User: The target is a response regulator from Hyphomicrobiales: MKRILVVEDEPLIAMEVESILEDGGHVVVGVARDADAAFAMAEREKPDAATMDIDLARKTSGLDAAERLYRRLGVRSVFVSSRIDARVIAAAADFEPLGFVSKPPWKTELLAALRKLE

The starting binder is a nanobody: QVQLQESGGGLVQAGGSLRLSCAASGSTTSDLLYGWYRQAPGKEREFVATISWRDKIRYADSVKGRFTISRDNAKNTVYLQMNSLKPEDTAVYYCAVQIRYDHDSPEKSAYWGQGTQVTVSS

Co-folded model of the target and the binder:
Amino acid sequence: MKRILVVEDEPLIAMEVESILEDGGHVVVGVARDADAAFAMAEREKPDAATMDIDLARKTSGLDAAERLYRRLGVRSVFVSSRIDARVIAAAADFEPLGFVSKPPWKTELLAALRKLE
Amino acid sequence: QVQLQESGGGLVQAGGSLRLSCAASGSTTSDLLYGWYRQAPGKEREFVATISWRDKIRYADSVKGRFTISRDNAKNTVYLQMNSLKPEDTAVYYCAVQIRYDHDSPEKSAYWGQGTQVTVSS
Repeated sequence: MKRILVVEDEPLIAMEVESILEDGGHVVVGVARDADAAFAMAEREKPDAATMDIDLARKTSGLDAAERLYRRLGVRSVFVSSRIDARVIAAAADFEPLGFVSKPPWKTELLAALRKLE
Repeated sequence: QVQLQESGGGLVQAGGSLRLSCAASGSTTSDLLYGWYRQAPGKEREFVATISWRDKIRYADSVKGRFTISRDNAKNTVYLQMNSLKPEDTAVYYCAVQIRYDHDSPEKSAYWGQGTQVTVSS
């Protein structure tokens, strides 16, 4: 059981990710819709990891949010993206990513990425 | 593949109530995520409410305390009870469904209904 922060601005997708994590026996400590909310929640809740939507709102980059979480708080992310390509993987490489999962997220892929914390 | 059938829209006076229904057919798994969205003329579609297969619920701030989402798993149907309606609630209301699969086949965004008109007169 791990404590997970969900970072996603689309409510239906956020609910999907939360439900998958709970089915896998994890605790969702919060859902943040942008980078600033994600950082504030992570600072308060001290999650074990985050799921990070790379496609956050236009003014906010999920990659920037994940970098802040990692460098400032030591929180690593499973990245969730509508498209996973070499640019995304390379951009996230320095943040110790737990994994990359396409949208909509598959239960087995999401939960498998989090096993790296074990 | 999922088909969505919405019903329950109509004309109502401010302060009144309506109950929307959306039945999902095709995929019959109990792992359906339901959402209600709405779009007023000339505006962007906006989120109203969601409910998960674990009955976790979220509402937009503009409808909290007035709207209630619920579902009936046996019928694969989601409901939206709308109370204390205001003219600002006037919109086309859309049911959305996200299907969770254990298979690796990528499915795209939620399936959407055709919409049902809700008109709240002052």

Where do they meet?

Advisor: The nanobody covers a target helix bearing hydrophobic Leu12 and Met15 and acidic Glu16, Glu18, Glu22 and Asp23, and reaches a target loop at Trp106. Numbering is sequential along each chain, not by an antibody scheme. All structures and outcomes here are computed, not measured, and real binding may differ.

User: What happens to binding with the nanobody mutation Y101F?

Advisor: Tyr101, in CDR3, rests against target Trp106. Binding is predicted to go down. No reliable placement emerges, so the lost hydroxyl may matter, though its role is unclear.

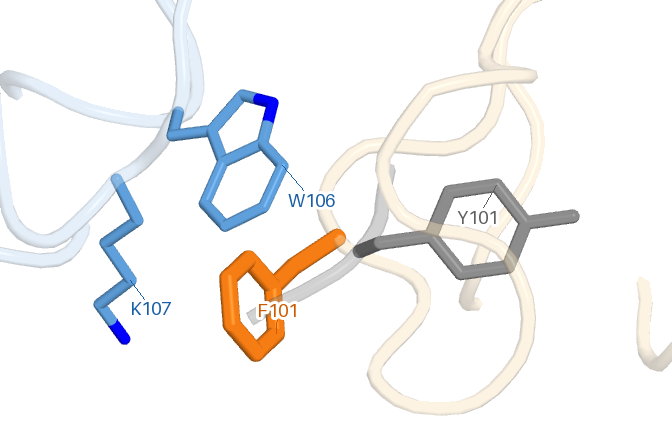
Y101F near target Trp106 and Lys107, with the old side chain gray, the new orange and target residues blue. Dashes in these pictures mark polar contacts in a single prediction; the text follows the consensus of the predictions, so the two can differ.

User: State how T50M with S105G alters the interaction.

Advisor: Thr50 in CDR2 contacts target Leu12, and Ser105 in CDR3 grazes target Trp106. The predicted interaction is diminished, and the pose is uncertain. Methionine might crowd the interface, or glycine loosen the loop.

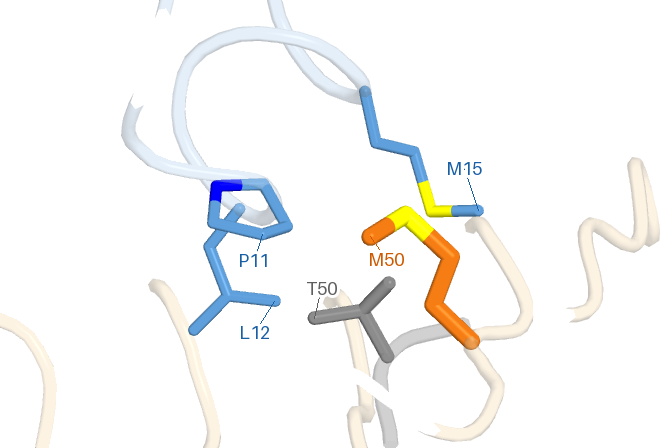
T50M near target Pro11, Leu12 and Met15.

User: Is L33I with Q98L predicted to bind more poorly, as my colleague thinks?

Advisor: Leu33 in CDR1 touches target Met15 and Glu16; Gln98 in CDR3 touches target Leu12 and hydrogen-bonds to Glu16. No, predicted binding is stronger, and this becomes the working design. Ile33 adds target Leu12, while Leu98 trades the hydrogen bond for contact with target Ile13. Together they probably cover the hydrophobic patch better.

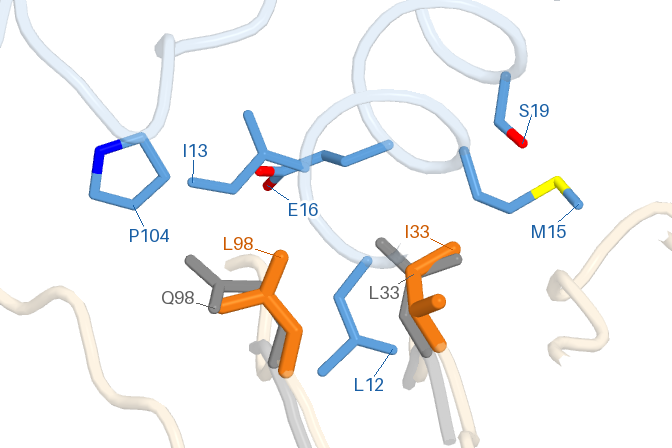
L33I and Q98L near target Leu12, Ile13, Met15 and Glu16.

User: Does I57T retain less predicted affinity than the working design?

Advisor: Ile57 in CDR2 only brushes target Met15. No, the variant is predicted to hold more, and I57T is kept. Threonine is equally peripheral. Binder Phe47 gains target Leu12 and binder Lys56 loses some contact with target Glu18, but the cause remains unclear.

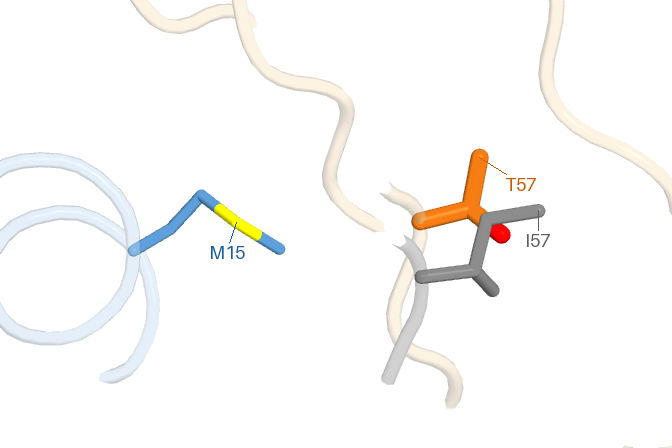
I57T beside target Met15.

User: What happens to binding with K108S?

Advisor: Lys108 in CDR3 has no lasting target contact. Predicted binding goes down. Ser108 reaches target Pro104, while binder Lys56 shifts its packing from target Met15 to Glu18, possibly a poor exchange.

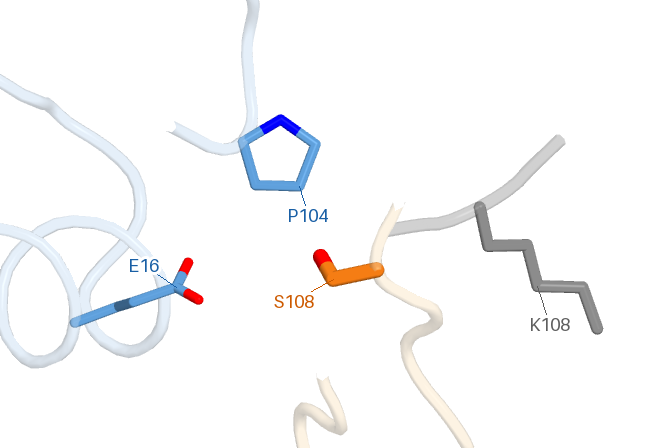
K108S near target Glu16 and Pro104, with the old binder overlaid on the new pose.

User: State the effect of combining P106D with K108S.

Advisor: Neither original CDR3 residue steadily touches the target. The modelled interaction is diminished. Asp106 grazes target Trp106, and Ser108 meets target Pro104 and hydrogen-bonds to Glu16. Reduced packing elsewhere on target Leu12 and Met15 may outweigh these additions.

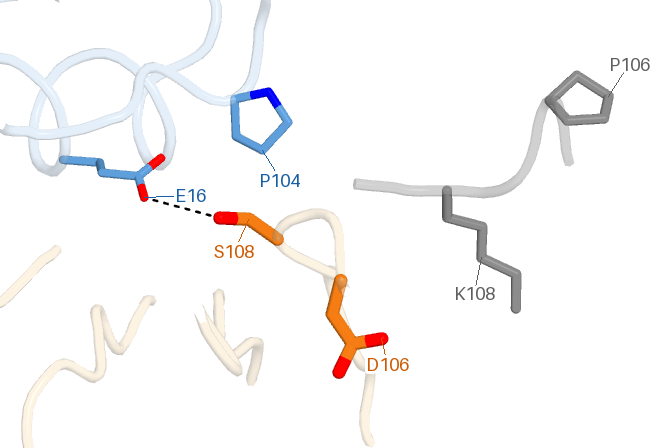
P106D and K108S with target Glu16 and Pro104, the old binder overlaid on the new pose.

User: Is it true that W53R is predicted to bind more poorly?

Advisor: Trp53 in CDR2 lies across target Glu16, Ser19 and Ile20 and hydrogen-bonds to Asp23. Yes, predicted binding is far poorer. Arginine makes only a salt bridge to target Glu16, apparently no substitute for the broad ring.

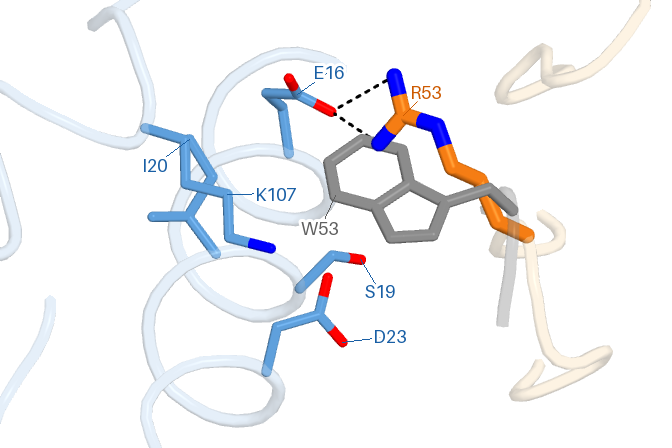
W53R near target Glu16, Ser19, Ile20 and Asp23.

User: Does I33M with S109Y retain less modelled affinity?

Advisor: Ile33 contacts target Leu12, Met15 and Glu16; Ser109 in CDR3 contacts target Pro104. Yes, it is expected to retain far less. No dependable pose results, and either longer side chain might disrupt the fit.

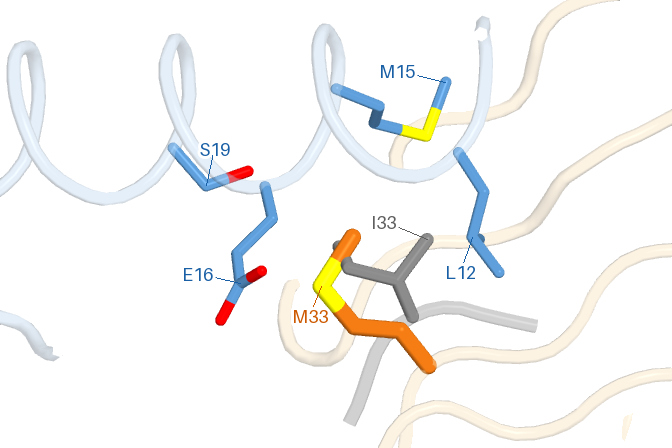
I33M near target Leu12, Met15 and Glu16.

User: What happens with A96G and Y101N?

Advisor: Ala96 in CDR3 skims target Leu12, and Tyr101 has no steady partner in the working design. Predicted binding falls. Neither replacement holds on to the target, so direct contacts explain little; glycine may make the loop's base more flexible.

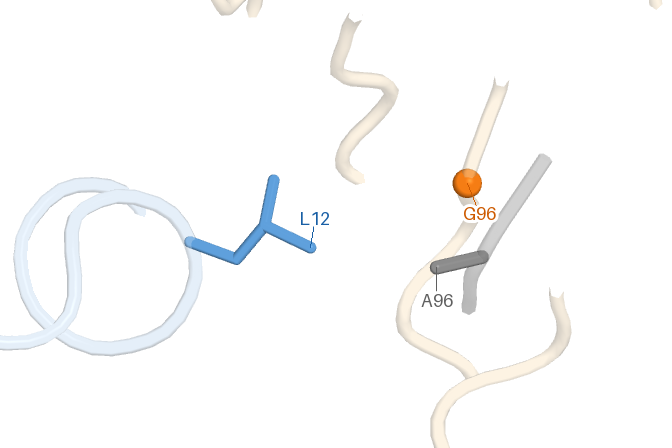
A96G beside target Leu12.

User: State how G35A with R100K alters the interaction.

Advisor: Gly35 in CDR1 grazes target Leu12; Arg100 in CDR3 leans on target Trp106 and hydrogen-bonds to the Pro105 backbone. The computed interaction is greatly diminished. Ala35 meets target Leu12, and Lys100 keeps target Trp106 but loses the backbone bond. That loss or crowding by alanine could be responsible.

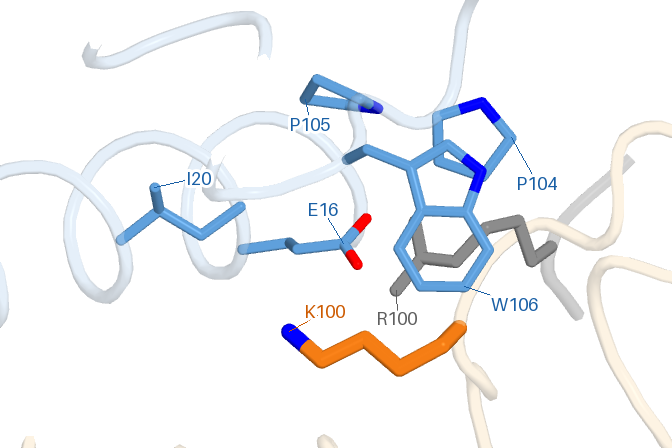
R100K near target Pro104, Pro105 and Trp106.

User: My colleague thinks predicted binding is poorer with S52Q and R100Y. Do you agree?

Advisor: Ser52 in CDR2 touches target Met15 and hydrogen-bonds to Ser19, while Arg100 holds target Pro105 and Trp106. Yes, predicted binding is far poorer, with no trustworthy placement. Glutamine may be too large, or tyrosine a poor stand-in for arginine.

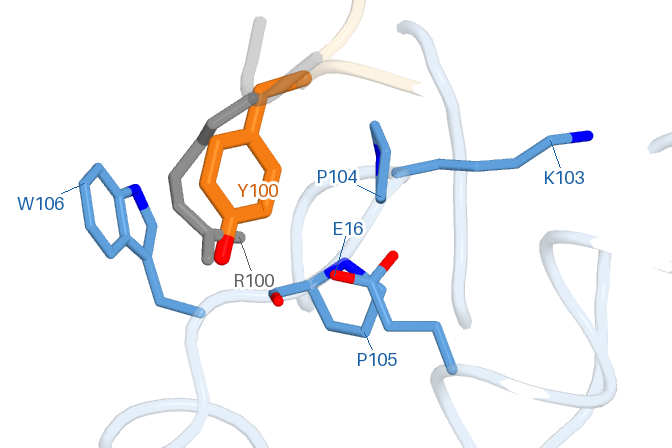
R100Y overlaid on the earlier pose, near target Glu16, Pro105 and Trp106.

User: Does W53L with Y101D retain less computed affinity?

Advisor: Trp53 spans the target helix from Glu16 to Asp23; Tyr101 lacks a steady contact. Yes, predicted affinity is far lower. The pose shifts and neither new residue engages the target. Losing the ring plausibly hurts, though this trial cannot separate the mutations.

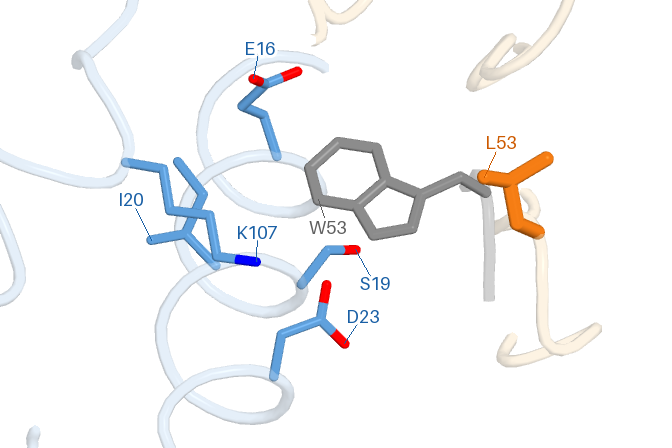
W53L near target Glu16, Ser19, Ile20 and Asp23.

User: What happens with R54K and L98I?

Advisor: Arg54 in CDR2 touches target Ser19 and forms salt bridges with Glu22 and Asp23; Leu98 contacts target Leu12, Ile13 and Glu16. Predicted binding drops sharply. Lys54 keeps only target Asp23, and Ile98 loses target Ile13, suggesting that shape matters even when charge and hydrophobicity are preserved.

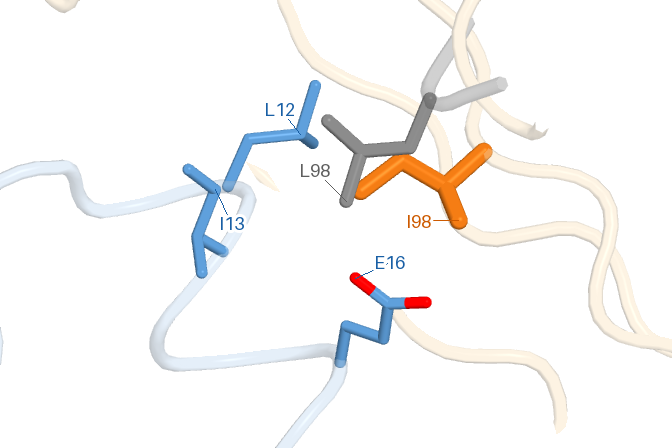
L98I near target Leu12, Ile13 and Glu16.

User: State how S52E with Y101N changes the interaction.

Advisor: Ser52 meets target Met15 and Ser19, while Tyr101 has no firm partner. The modelled interaction is much diminished. Glu52 keeps both contacts, but neighbouring binder Trp53 loses target Glu16 and Ile20. Added bulk and negative charge probably suit this acidic helix poorly.

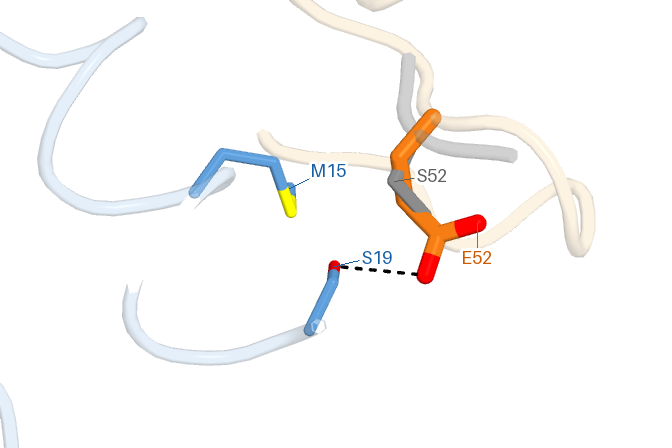
S52E beside target Met15 and Ser19.

User: Is W53R with R58K predicted to bind more poorly, as my colleague suspects?

Advisor: Trp53 covers the target helix around Ile20; Arg58 in CDR2 touches target Met15 and pairs with Glu18. Yes, predicted binding is far weaker. Lys58 preserves those contacts, whereas Arg53 again only bridges to target Glu16. Given its effect alone, W53R could account for the drop.

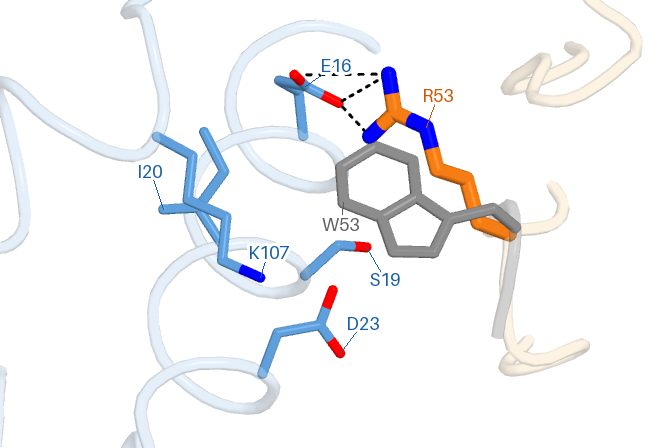
W53R near target Glu16, Ser19, Ile20 and Asp23.

User: Is S52G with L98F expected to retain less affinity?

Advisor: Ser52 contacts target Met15 and Ser19; Leu98 sits against target Leu12, Ile13 and Glu16. Yes, far less is predicted, and the pose is unresolved. Phenylalanine may overfill its space, or glycine may slacken CDR2.

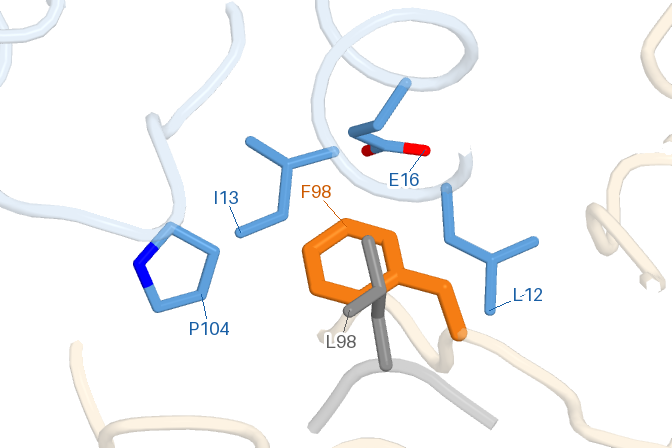
L98F near target Leu12, Ile13, Glu16 and Pro104.

User: What happens with R54Y and K56Q?

Advisor: In CDR2, Arg54 pairs with target Glu22 and Asp23, and Lys56 with target Glu18 and Glu22. Predicted binding falls steeply, with no convincing placement. Removing two positive charges opposite these acids is the likely cause.

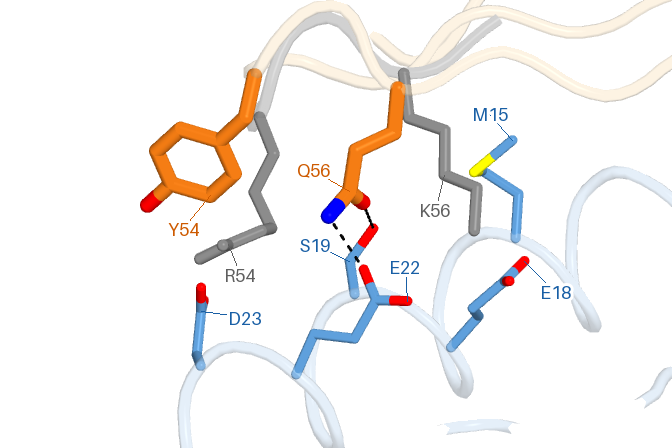
R54Y and K56Q near target Glu18, Glu22 and Asp23.

User: State how K108S with A110I alters the interaction.

Advisor: Neither Lys108 nor Ala110, both in CDR3, steadily contacts the target. The predicted interaction is enhanced, and both mutations are kept. Ile110 settles against target Glu10 and Leu12, and binder Leu98 gains target Pro104, although binder Ser52 loses its hydrogen bond. Ser108 has no steady partner and is unfavorable alone, so isoleucine's added packing probably supplies the gain.

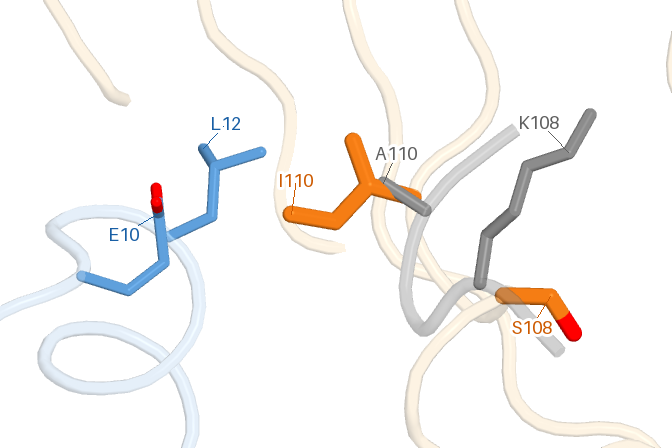
A110I and K108S with target Glu10 and Leu12.

User: Which design is best overall?

Advisor: The one carrying L33I, I57T, Q98L, K108S and A110I is predicted to bind far better than the start, with moderate confidence in its interface. Its sequence is: QVQLQESGGGLVQAGGSLRLSCAASGSTTSDLIYGWYRQAPGKEREFVATISWRDKTRYADSVKGRFTISRDNAKNTVYLQMNSLKPEDTAVYYCAVLIRYDHDSPESSIYWGQGTQVTVSS

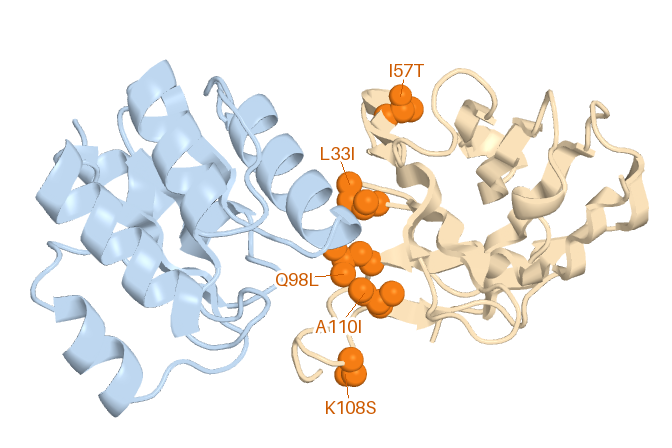
The final complex, with the target pale blue, the binder pale orange and changed side chains as orange spheres.

User: What does this target want from a binder?

Advisor: The predictions favor branched hydrophobic side chains around target Leu12, supplied by binder Ile33, Leu98 and Ile110. They favor binder Trp53 across the helix, with positive Arg54, Lys56 and Arg58 facing target Glu18, Glu22 and Asp23. Binder Arg100 links target Glu16 to the loop around Pro105, and a small serine appears to suit binder position 52.

They disfavor replacing binder Trp53 and, judging only from paired mutations, removing CDR2's positive charges, putting an acid at 52, swapping out Arg100 or placing aromatic rings at 98 or 109. Extra contacts alone do not ensure better predicted binding, and even conservative swaps deserve caution.